# Designing a minibinder for a DUF86 domain-containing protein

This site on a bacterial DUF86 domain-containing protein posed a mixed chemical problem. Its helices presented leucines and isoleucines bordered by aspartates and an arginine, so a binder had to cover a nonpolar patch while leaving the surrounding charges paired or exposed to water.

Target sequence: MSRRDPLIRVHHMLGNAREAVNMVRGRSRNDLETDRMLNLALVRLMEVIGEAAARVPADFQAGYNQVPWRDIADLRNRLIHGYDAINFDILWTIIQDDLPPLIRHLEAIVSEKT

Starting binder, 69 residues: MALRRRGPRFSFRAAVLYLLAPDEGSEEAAREFERAYEEARRNPEEYSPNRLRALASGMEEIEAFRRRR

Here is the predicted structure of the unmutated complex.
Amino acid sequence: MSRRDPLIRVHHMLGNAREAVNMVRGRSRNDLETDRMLNLALVRLMEVIGEAAARVPADFQAGYNQVPWRDIADLRNRLIHGYDAINFDILWTIIQDDLPPLIRHLEAIVSEKT
Amino acid sequence: MALRRRGPRFSFRAAVLYLLAPDEGSEEAAREFERAYEEARRNPEEYSPNRLRALASGMEEIEAFRRRR
């Protein structure tokens, strides 16, 4: 009788990570810096992914320790503290190099639980 | 298997720590980023070109922040 099904949070992470990867398809690192609508949308997607990760129960997290739950939750915490300058090399790398493996791990969780 | 390298874990954590420019945040976080940077310098073949660029860029910001103080 869990108050919330952890898979709801996993699905939120998955959907927003997929959207971020999709949104940069055909774009360059420079576009990320110069297109304000793009970088604001990507930042919001990162915040939502982090918020969802933070709400996954600790015992569920322990069962899937290949996902860096705390680091993902910290992403949201960094973004909401009002820093005005984003390192777009780092944001680009997260989206290009870190989100695709995360998506695969999250997909495996969903597949295992259904 | 995780014992063979620490790149992916350190790379993602380092990226999260410095997605935004450093401020008066924890020096512990800066040292963690520096360790990731030094690991990448020693083992560049374990990191994507994007990751190497991001680590170098973040390290420059940490050093600039330290000089302002």
């Amino acid at each position: 009788m869990s108050r919330r099904d952890p898979l709801i949070r996993v699905h939120h992470m998955l959907g927003n990570a997929r959207e971020a990867v999709n949104m940069v398809r055909g774009r360059s690192r420079n576009d990320l810096e110069t297109d304000r609508m793009l970088n604001l949308a990507l930042v919001r997607l990162m915040e939502v992914i982090g918020e969802a990760a933070a709400r996954v129960p600790a015992d569920f997290q322990a069962g899937y320790n290949q996902v860096p739950w705390r680091d993902i939750a910290d992403l949201r915490n960094r973004l909401i503290h009002g820093y005005d300058a984003i390192n777009f090399d780092i944001l680009w790398t997260i989206i290009q190099d870190d989100l695709p493996p995360l998506i695969r791990h999250l997909e495996a969780i969903v597949s295992e639980k259904t | 298997m995780a014992l063979r390298r620490r790149g992916p874990r350190f790379s993602f954590r380092a990226a999260v720590l410095y997605l935004l420019a450093p401020d008066e945040g924890s020096e512990e976080a800066a040292r963690e980023f520096e360790r990731a940077y030094e690991e990448a310098r020693r083992n560049p073949e374990e990191y994507s070109p994007n990751r190497l660029r991001a680590l170098a860029s973040g390290m420059e910001e940490i050093e600039a922040f330290r000089r302002r103080r």

All structures and outcomes here came from computational prediction, and none was measured in a laboratory.

Initially, the binder's first helix laid Phe12, Ala15 and Val16 against the target, and the following loop added Leu19 and Leu20. Its third helix ran along the target from Asn87 to Asp98. A script chose the binder substitutions, and each candidate was built from and compared with the reference, the best design up to that point.

## The nonpolar patch and its margins

The first candidate was V16K+S57K. Binder Val16 had rested against target Asp74 and Leu75, while Ser57 had hydrogen-bonded to target Asn87 and Asp89. Predicted binding was greatly reduced, and the starting design remained the reference. No reliable placement emerged for the binder. Despite the nearby aspartates, lysine may have been too long for either close-fitting position, though the two effects could not be separated.

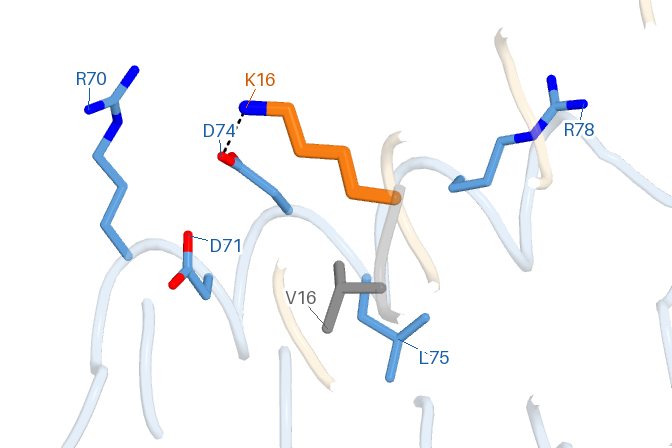
V16K is shown near target Asp74 and Leu75, with the old side chain in gray, the new one in orange and target residues in blue. Dashes in these pictures mark polar contacts in a single prediction; a bond that most other predictions lack is treated as absent in the text.

In R9E+L20V, the outgoing Arg9 had only grazed target Asp71, whereas Leu20 had lain against target Arg78, Leu79 and Ile86. This candidate was predicted to bind much more tightly and became the reference. Glu9 made no lasting contact, and Val20 kept Arg78 and Leu79 while exchanging Ile86 for target Ala85. Binder Asn50 and Arg51 each lost an interaction with target Thr93. The compact valine may have seated the loop better, but neither substitution was tested alone.

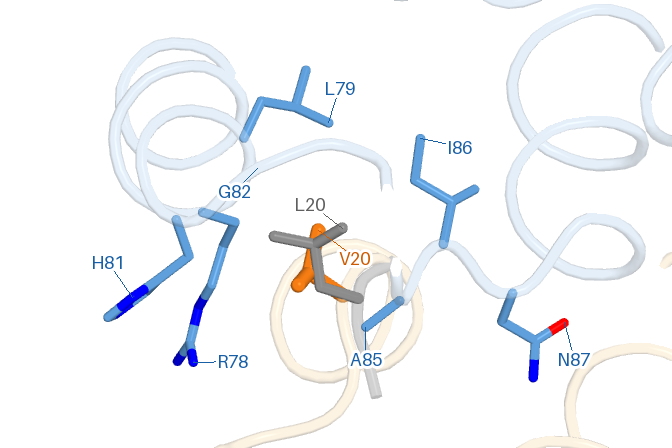
L20V is shown among target Arg78, Leu79, Ala85 and Ile86.

L17Y+S57H replaced a leucine that lightly touched target Arg78 and the serine bonded to target Asn87 and Asp89. The calculation strongly disfavored the pair, which was dropped. The binding arrangement was too uncertain to assign contacts. A histidine ring might not have fitted where serine's hydroxyl had, although the bulky tyrosine could also have interfered.

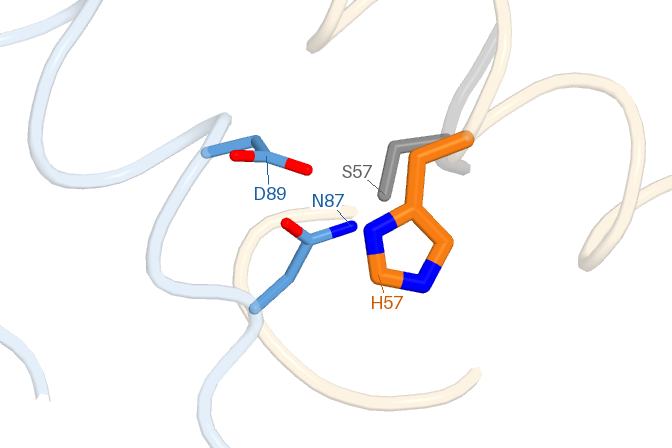
S57H is shown beside target Asn87 and Asp89.

A15K changed a first-helix alanine whose methyl group sat against target Ile94. The candidate was predicted to bind far more weakly and was not kept. Lys15 reached target Ile90 and Ile94 and formed a salt bridge with Asp98, and further salt bridges appeared elsewhere. However, binder Val20 lost target Leu79, Ser48 lost its hydrogen bond to target Asp97, and Asn50 lost its packing against target Thr93. The long side chain probably disturbed the close fit more than exposed ion pairs could repay.

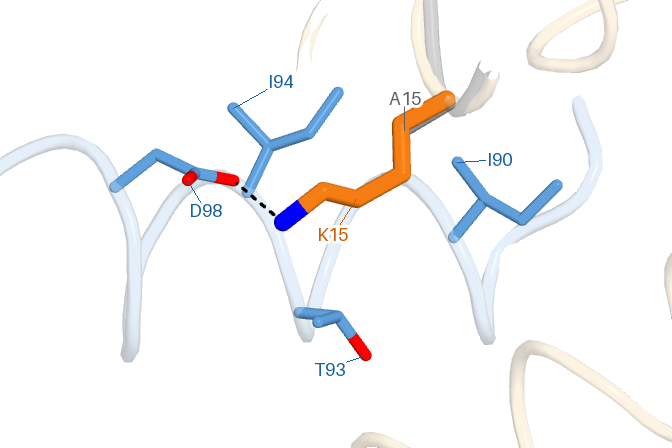
A15K is shown with target Ile90, Thr93, Ile94 and Asp98.

## The third helix and the loop-side contacts

N50H+E61S altered two positions in the third helix. Asn50 had hydrogen-bonded to target Trp92 and nestled against both it and Thr93, while Glu61 had scarcely reached target Asn87. Predicted binding was reduced, leaving the reference in place. Ser61 remained marginal. His50 kept the packing, extended to target Gln96 and hydrogen-bonded to Asp97, but lacked the bond to Trp92. That bond may have mattered more than the broader contact, though a cost from Ser61 was also possible.

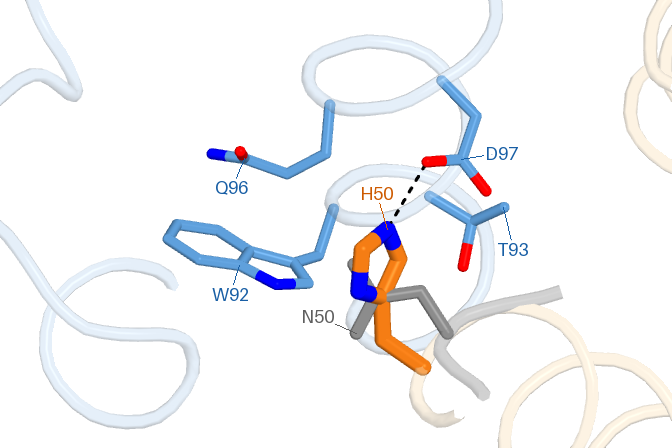
N50H is shown alongside target Trp92, Thr93, Gln96 and Asp97.

Next came V20I+R51A. Val20 had contacted target Arg78, Leu79 and Ala85, and Arg51 had made a backbone hydrogen bond with target Thr93 and a salt bridge with Asp98. The pair was heavily disfavored by the calculation and set aside. Ile20 kept Arg78 but otherwise lay against target Gly82 and Ile86, while Ala51 only brushed target Thr93 and Asp97. Either the altered loop packing or the shortened side chain at position 51 could have been responsible.

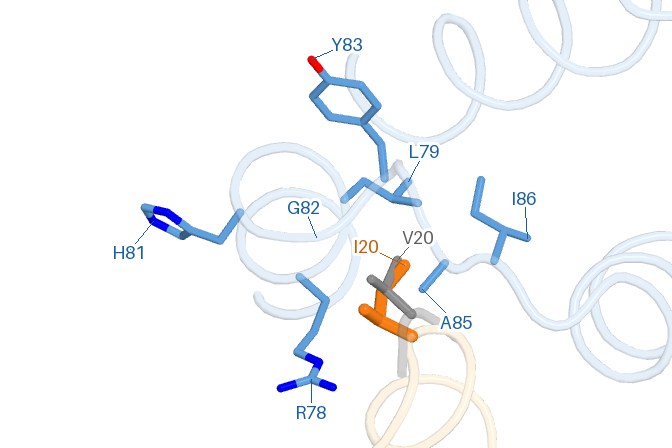
V20I is shown near target Arg78, Leu79, Gly82 and Ile86.

R13Y+L19S replaced an arginine paired with target Asp71 and a leucine lodged among target Leu79, Ile90, Leu91 and Ile94. Leu19 had also made a main-chain hydrogen bond with target Asn87. Predicted binding fell sharply, and the reference stood. Tyr13 hydrogen-bonded to Asp71, but Ser19 touched only target Ala85. The binder shifted, and its Ala15, Val16 and Val20 all lost nonpolar contacts. A small polar serine probably could not replace leucine as an anchor, although the lost salt bridge may have contributed.

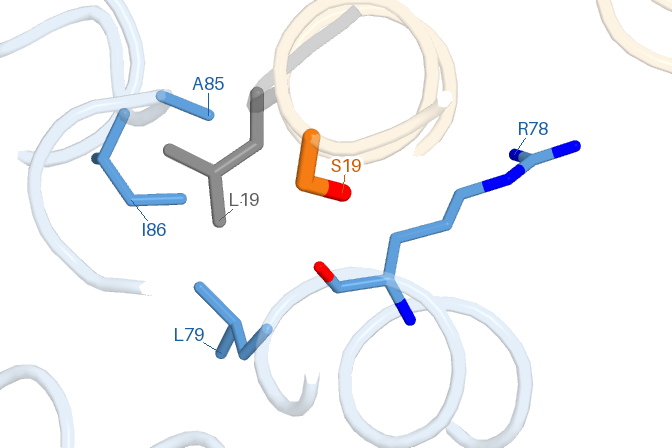
L19S is shown near target Leu79 and Ala85, with the old binder laid onto the new pose.

N50E alone changed the asparagine that bonded to target Trp92 and touched Thr93. This candidate was predicted to bind more weakly and was discarded. Glu50 still lay against Trp92, but without the hydrogen bond or the Thr93 contact. As with histidine, losing the Trp92 bond was a plausible cause, and negative charge near target Asp97 may have added a penalty.

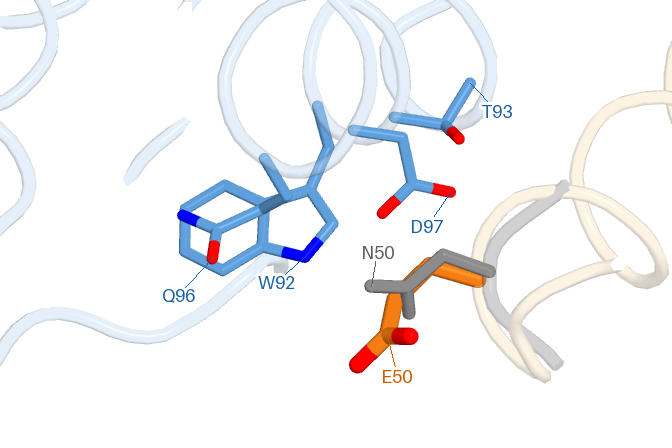
N50E is shown with target Trp92, Thr93, Gln96 and Asp97.

D23Q+R51Q put glutamine in place of loop residue Asp23, which had no stable target partner, and Arg51, which had engaged target Thr93 and Asp98. The calculation disfavored it by a wide margin, so neither substitution was retained. Gln23 found no partner either, and Gln51 rested against Thr93 without the salt bridge. Binder Asn50 lost its packing against target Trp92, as did Ala54 against Thr93, suggesting a less well seated third helix.

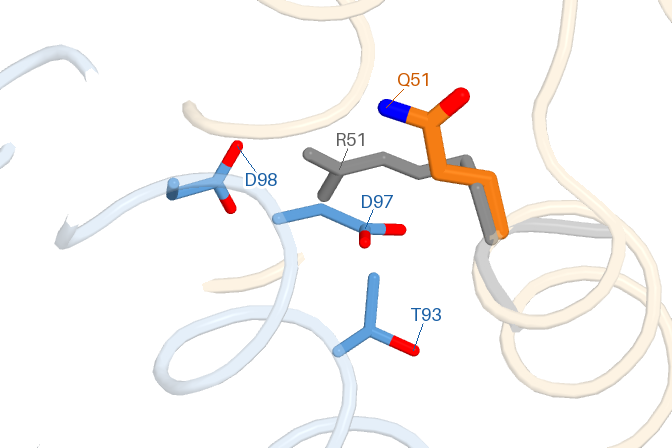
R51Q is shown beside target Thr93, Asp97 and Asp98.

R53G+S57N changed two residues that had leaned on target Asp89, with Ser57 also hydrogen-bonding to it and to target Asn87. Much weaker binding was predicted, and the pair was dropped. No dependable pose was obtained. Glycine may have destabilized the helix, or asparagine may have failed to reproduce serine's short-range bonds.

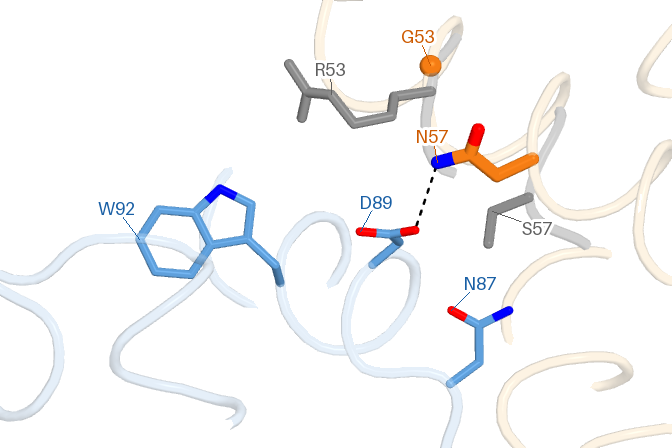
R53G+S57N is shown with target Asn87, Asp89 and Trp92.

## The charged borders at target Arg78, Asp97 and Asp98

D23P introduced proline at a loop position with no persistent target contact. Predicted binding was reduced, so Asp23 stayed. Pro23 made only glancing contact with target Arg78. The contacts did not explain the result, though proline may have restricted the loop unfavorably.

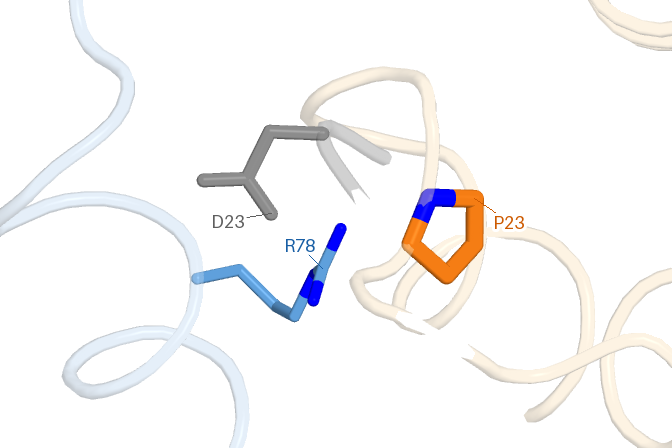
D23P is shown near target Arg78, with the old binder laid onto the new pose.

D23A+R51E replaced the same unpartnered aspartate and reversed the charge of the residue that engaged target Thr93 and Asp98. Predicted binding was essentially unchanged, and the reference was kept. Ala23 grazed target Arg78, and Glu51 sat near the like charge of target Asp97. The Asp98 salt bridge disappeared, as did the one between binder Arg13 and target Asp71. These contacts did not account for the tolerance, which argued against the Asp98 bridge being indispensable.

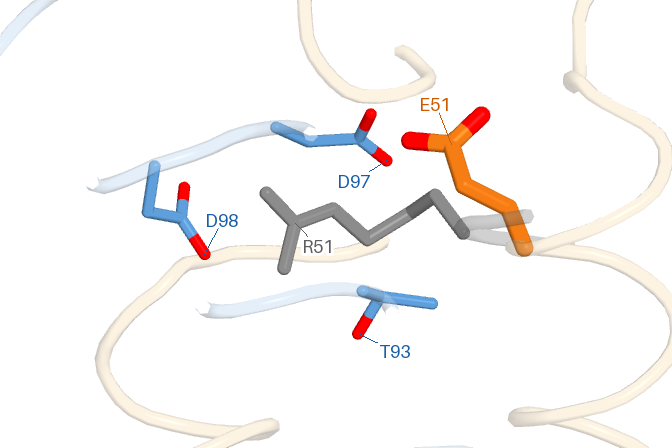
R51E is shown with target Thr93, Asp97 and Asp98.

N50F+R51M placed nonpolar side chains where the binder had made polar interactions with target Trp92, Thr93 and Asp98. It was strongly disfavored by the calculation and went no further. The binder could not be positioned with confidence. Phenylalanine's bulk and inability to replace asparagine's hydrogen bond offered one explanation, but methionine's share was unknown.

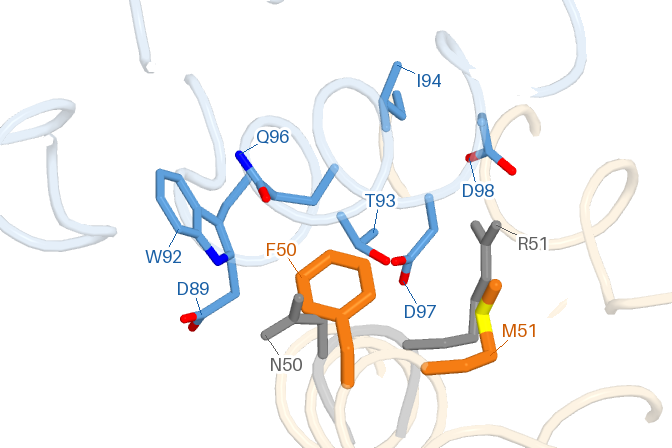
N50F+R51M is shown near target Trp92, Thr93 and Asp98, with the variant laid onto the earlier design's pose.

N50E+R51V changed those same partners of target Trp92, Thr93 and Asp98. The candidate was predicted to bind more weakly and was not adopted. Glu50 again touched Trp92 without a hydrogen bond, and Val51 hardly reached target Thr93 and Asp97. Binder Arg6 now bonded to Thr93 and Asp98, perhaps partly standing in for Arg51. Since N50E alone had fared similarly, the glutamate may have been enough to explain the decline.

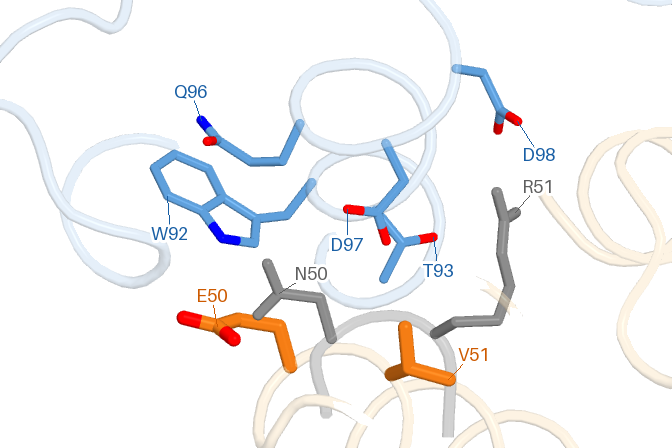
N50E+R51V is shown alongside target Trp92, Thr93, Asp97 and Asp98.

## The loop backbone and the flanking helices

A21P replaced a loop alanine whose backbone had hydrogen-bonded to that of target Ala85. Predicted binding improved, and this became the reference, carrying R9E+L20V+A21P. Pro21 lost that bond and only skimmed target Arg78 and Ala85, but neighboring binder Val20 gained a backbone hydrogen bond to Arg78. Proline limits backbone rotation, and here it may have held the loop in a shape suited to the target.

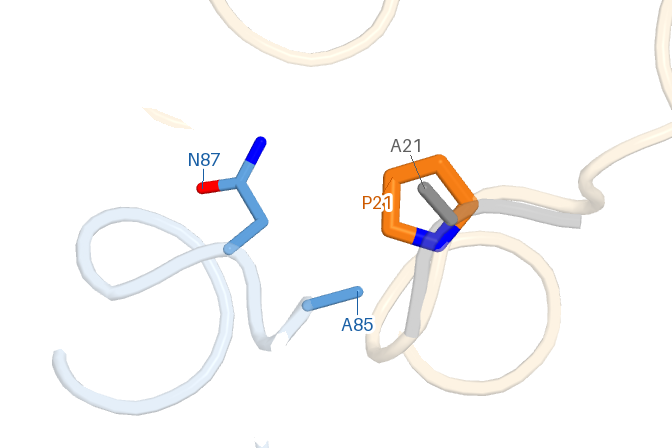
A21P is shown beside target Ala85 and Asn87.

A15K was then applied to the new reference, again replacing the methyl group against target Ile94. Predicted binding was greatly reduced, and alanine was retained. This time no trustworthy pose emerged. Together, the two A15K candidates suggested that this nonpolar spot was poorly suited to a long, charged side chain.

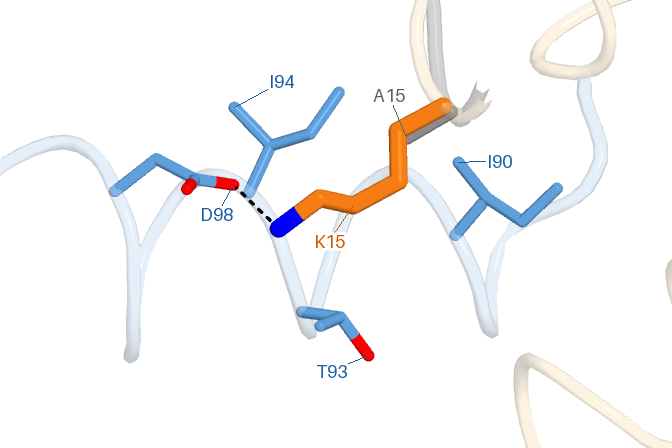
A15K is shown near target Ile90, Ile94 and Asp98.

S11Q+E60R changed residues in the first and third helices, neither of which had consistently touched the target. The calculation favored the pair, making it the reference. Gln11 still had no steady contact, while Arg60 just reached target Asp89. Binder Phe33 gained packing against target Ile90, although Leu17 and Val20 lost backbone hydrogen bonds to target Arg78. Replacing a negative charge with a positive one near Asp89 may have helped, as may glutamine's greater helical preference, but neither effect was isolated.

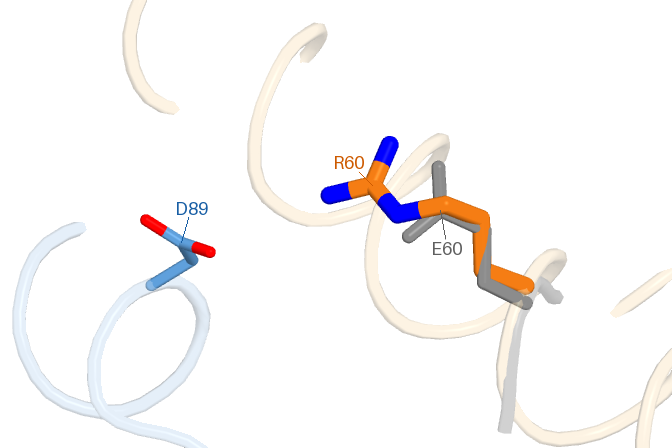
E60R is shown with target Asp89.

## The interface as a whole

The best design overall carried R9E+S11Q+L20V+A21P+E60R. It had a confidently modelled interface and was predicted to bind much more tightly than the starting binder.

Final sequence: MALRRRGPEFQFRAAVLYLVPPDEGSEEAAREFERAYEEARRNPEEYSPNRLRALASGMREIEAFRRRR

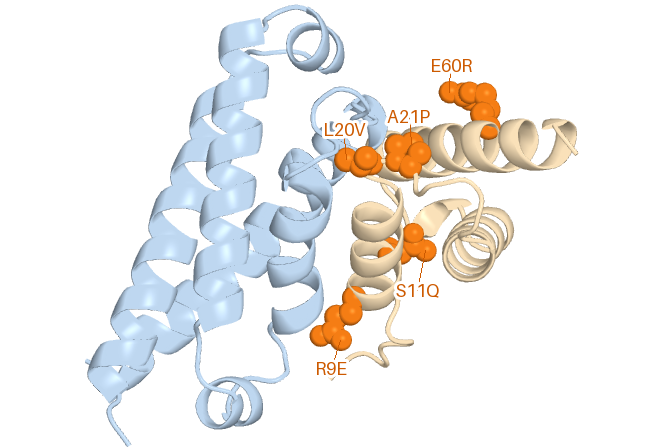
The whole final complex is shown with the target in pale blue, the binder in pale orange and side chains that differ from the start as orange spheres.

The predictions favored a closely fitted nonpolar center. Binder Leu19 lay among target Leu79, Ile90, Leu91 and Ile94, supported by the binder's aromatic Phe12 and Phe33, its Val16 and its small Ala15. In the binder loop, the preferred design had compact valine at position 20 and proline at 21, whereas proline at 23 was disfavored.

Around that center, the calculation favored short polar side chains: binder Asn50 for target Trp92, and binder Ser57 for target Asn87 and Asp89. Every candidate that enlarged Ser57 lost a reliable pose, although each also carried another substitution. Binder Arg13 and Arg51 paired with target Asp71 and Asp98, but one candidate lost both bridges with little predicted change.

The predictions argued against lysine at binder position 15 and glutamate at 50 and, less directly, against a small polar residue at 19 or bulky ones at 50 and 57. They favored preserving the close fit over adding salt bridges at its expense.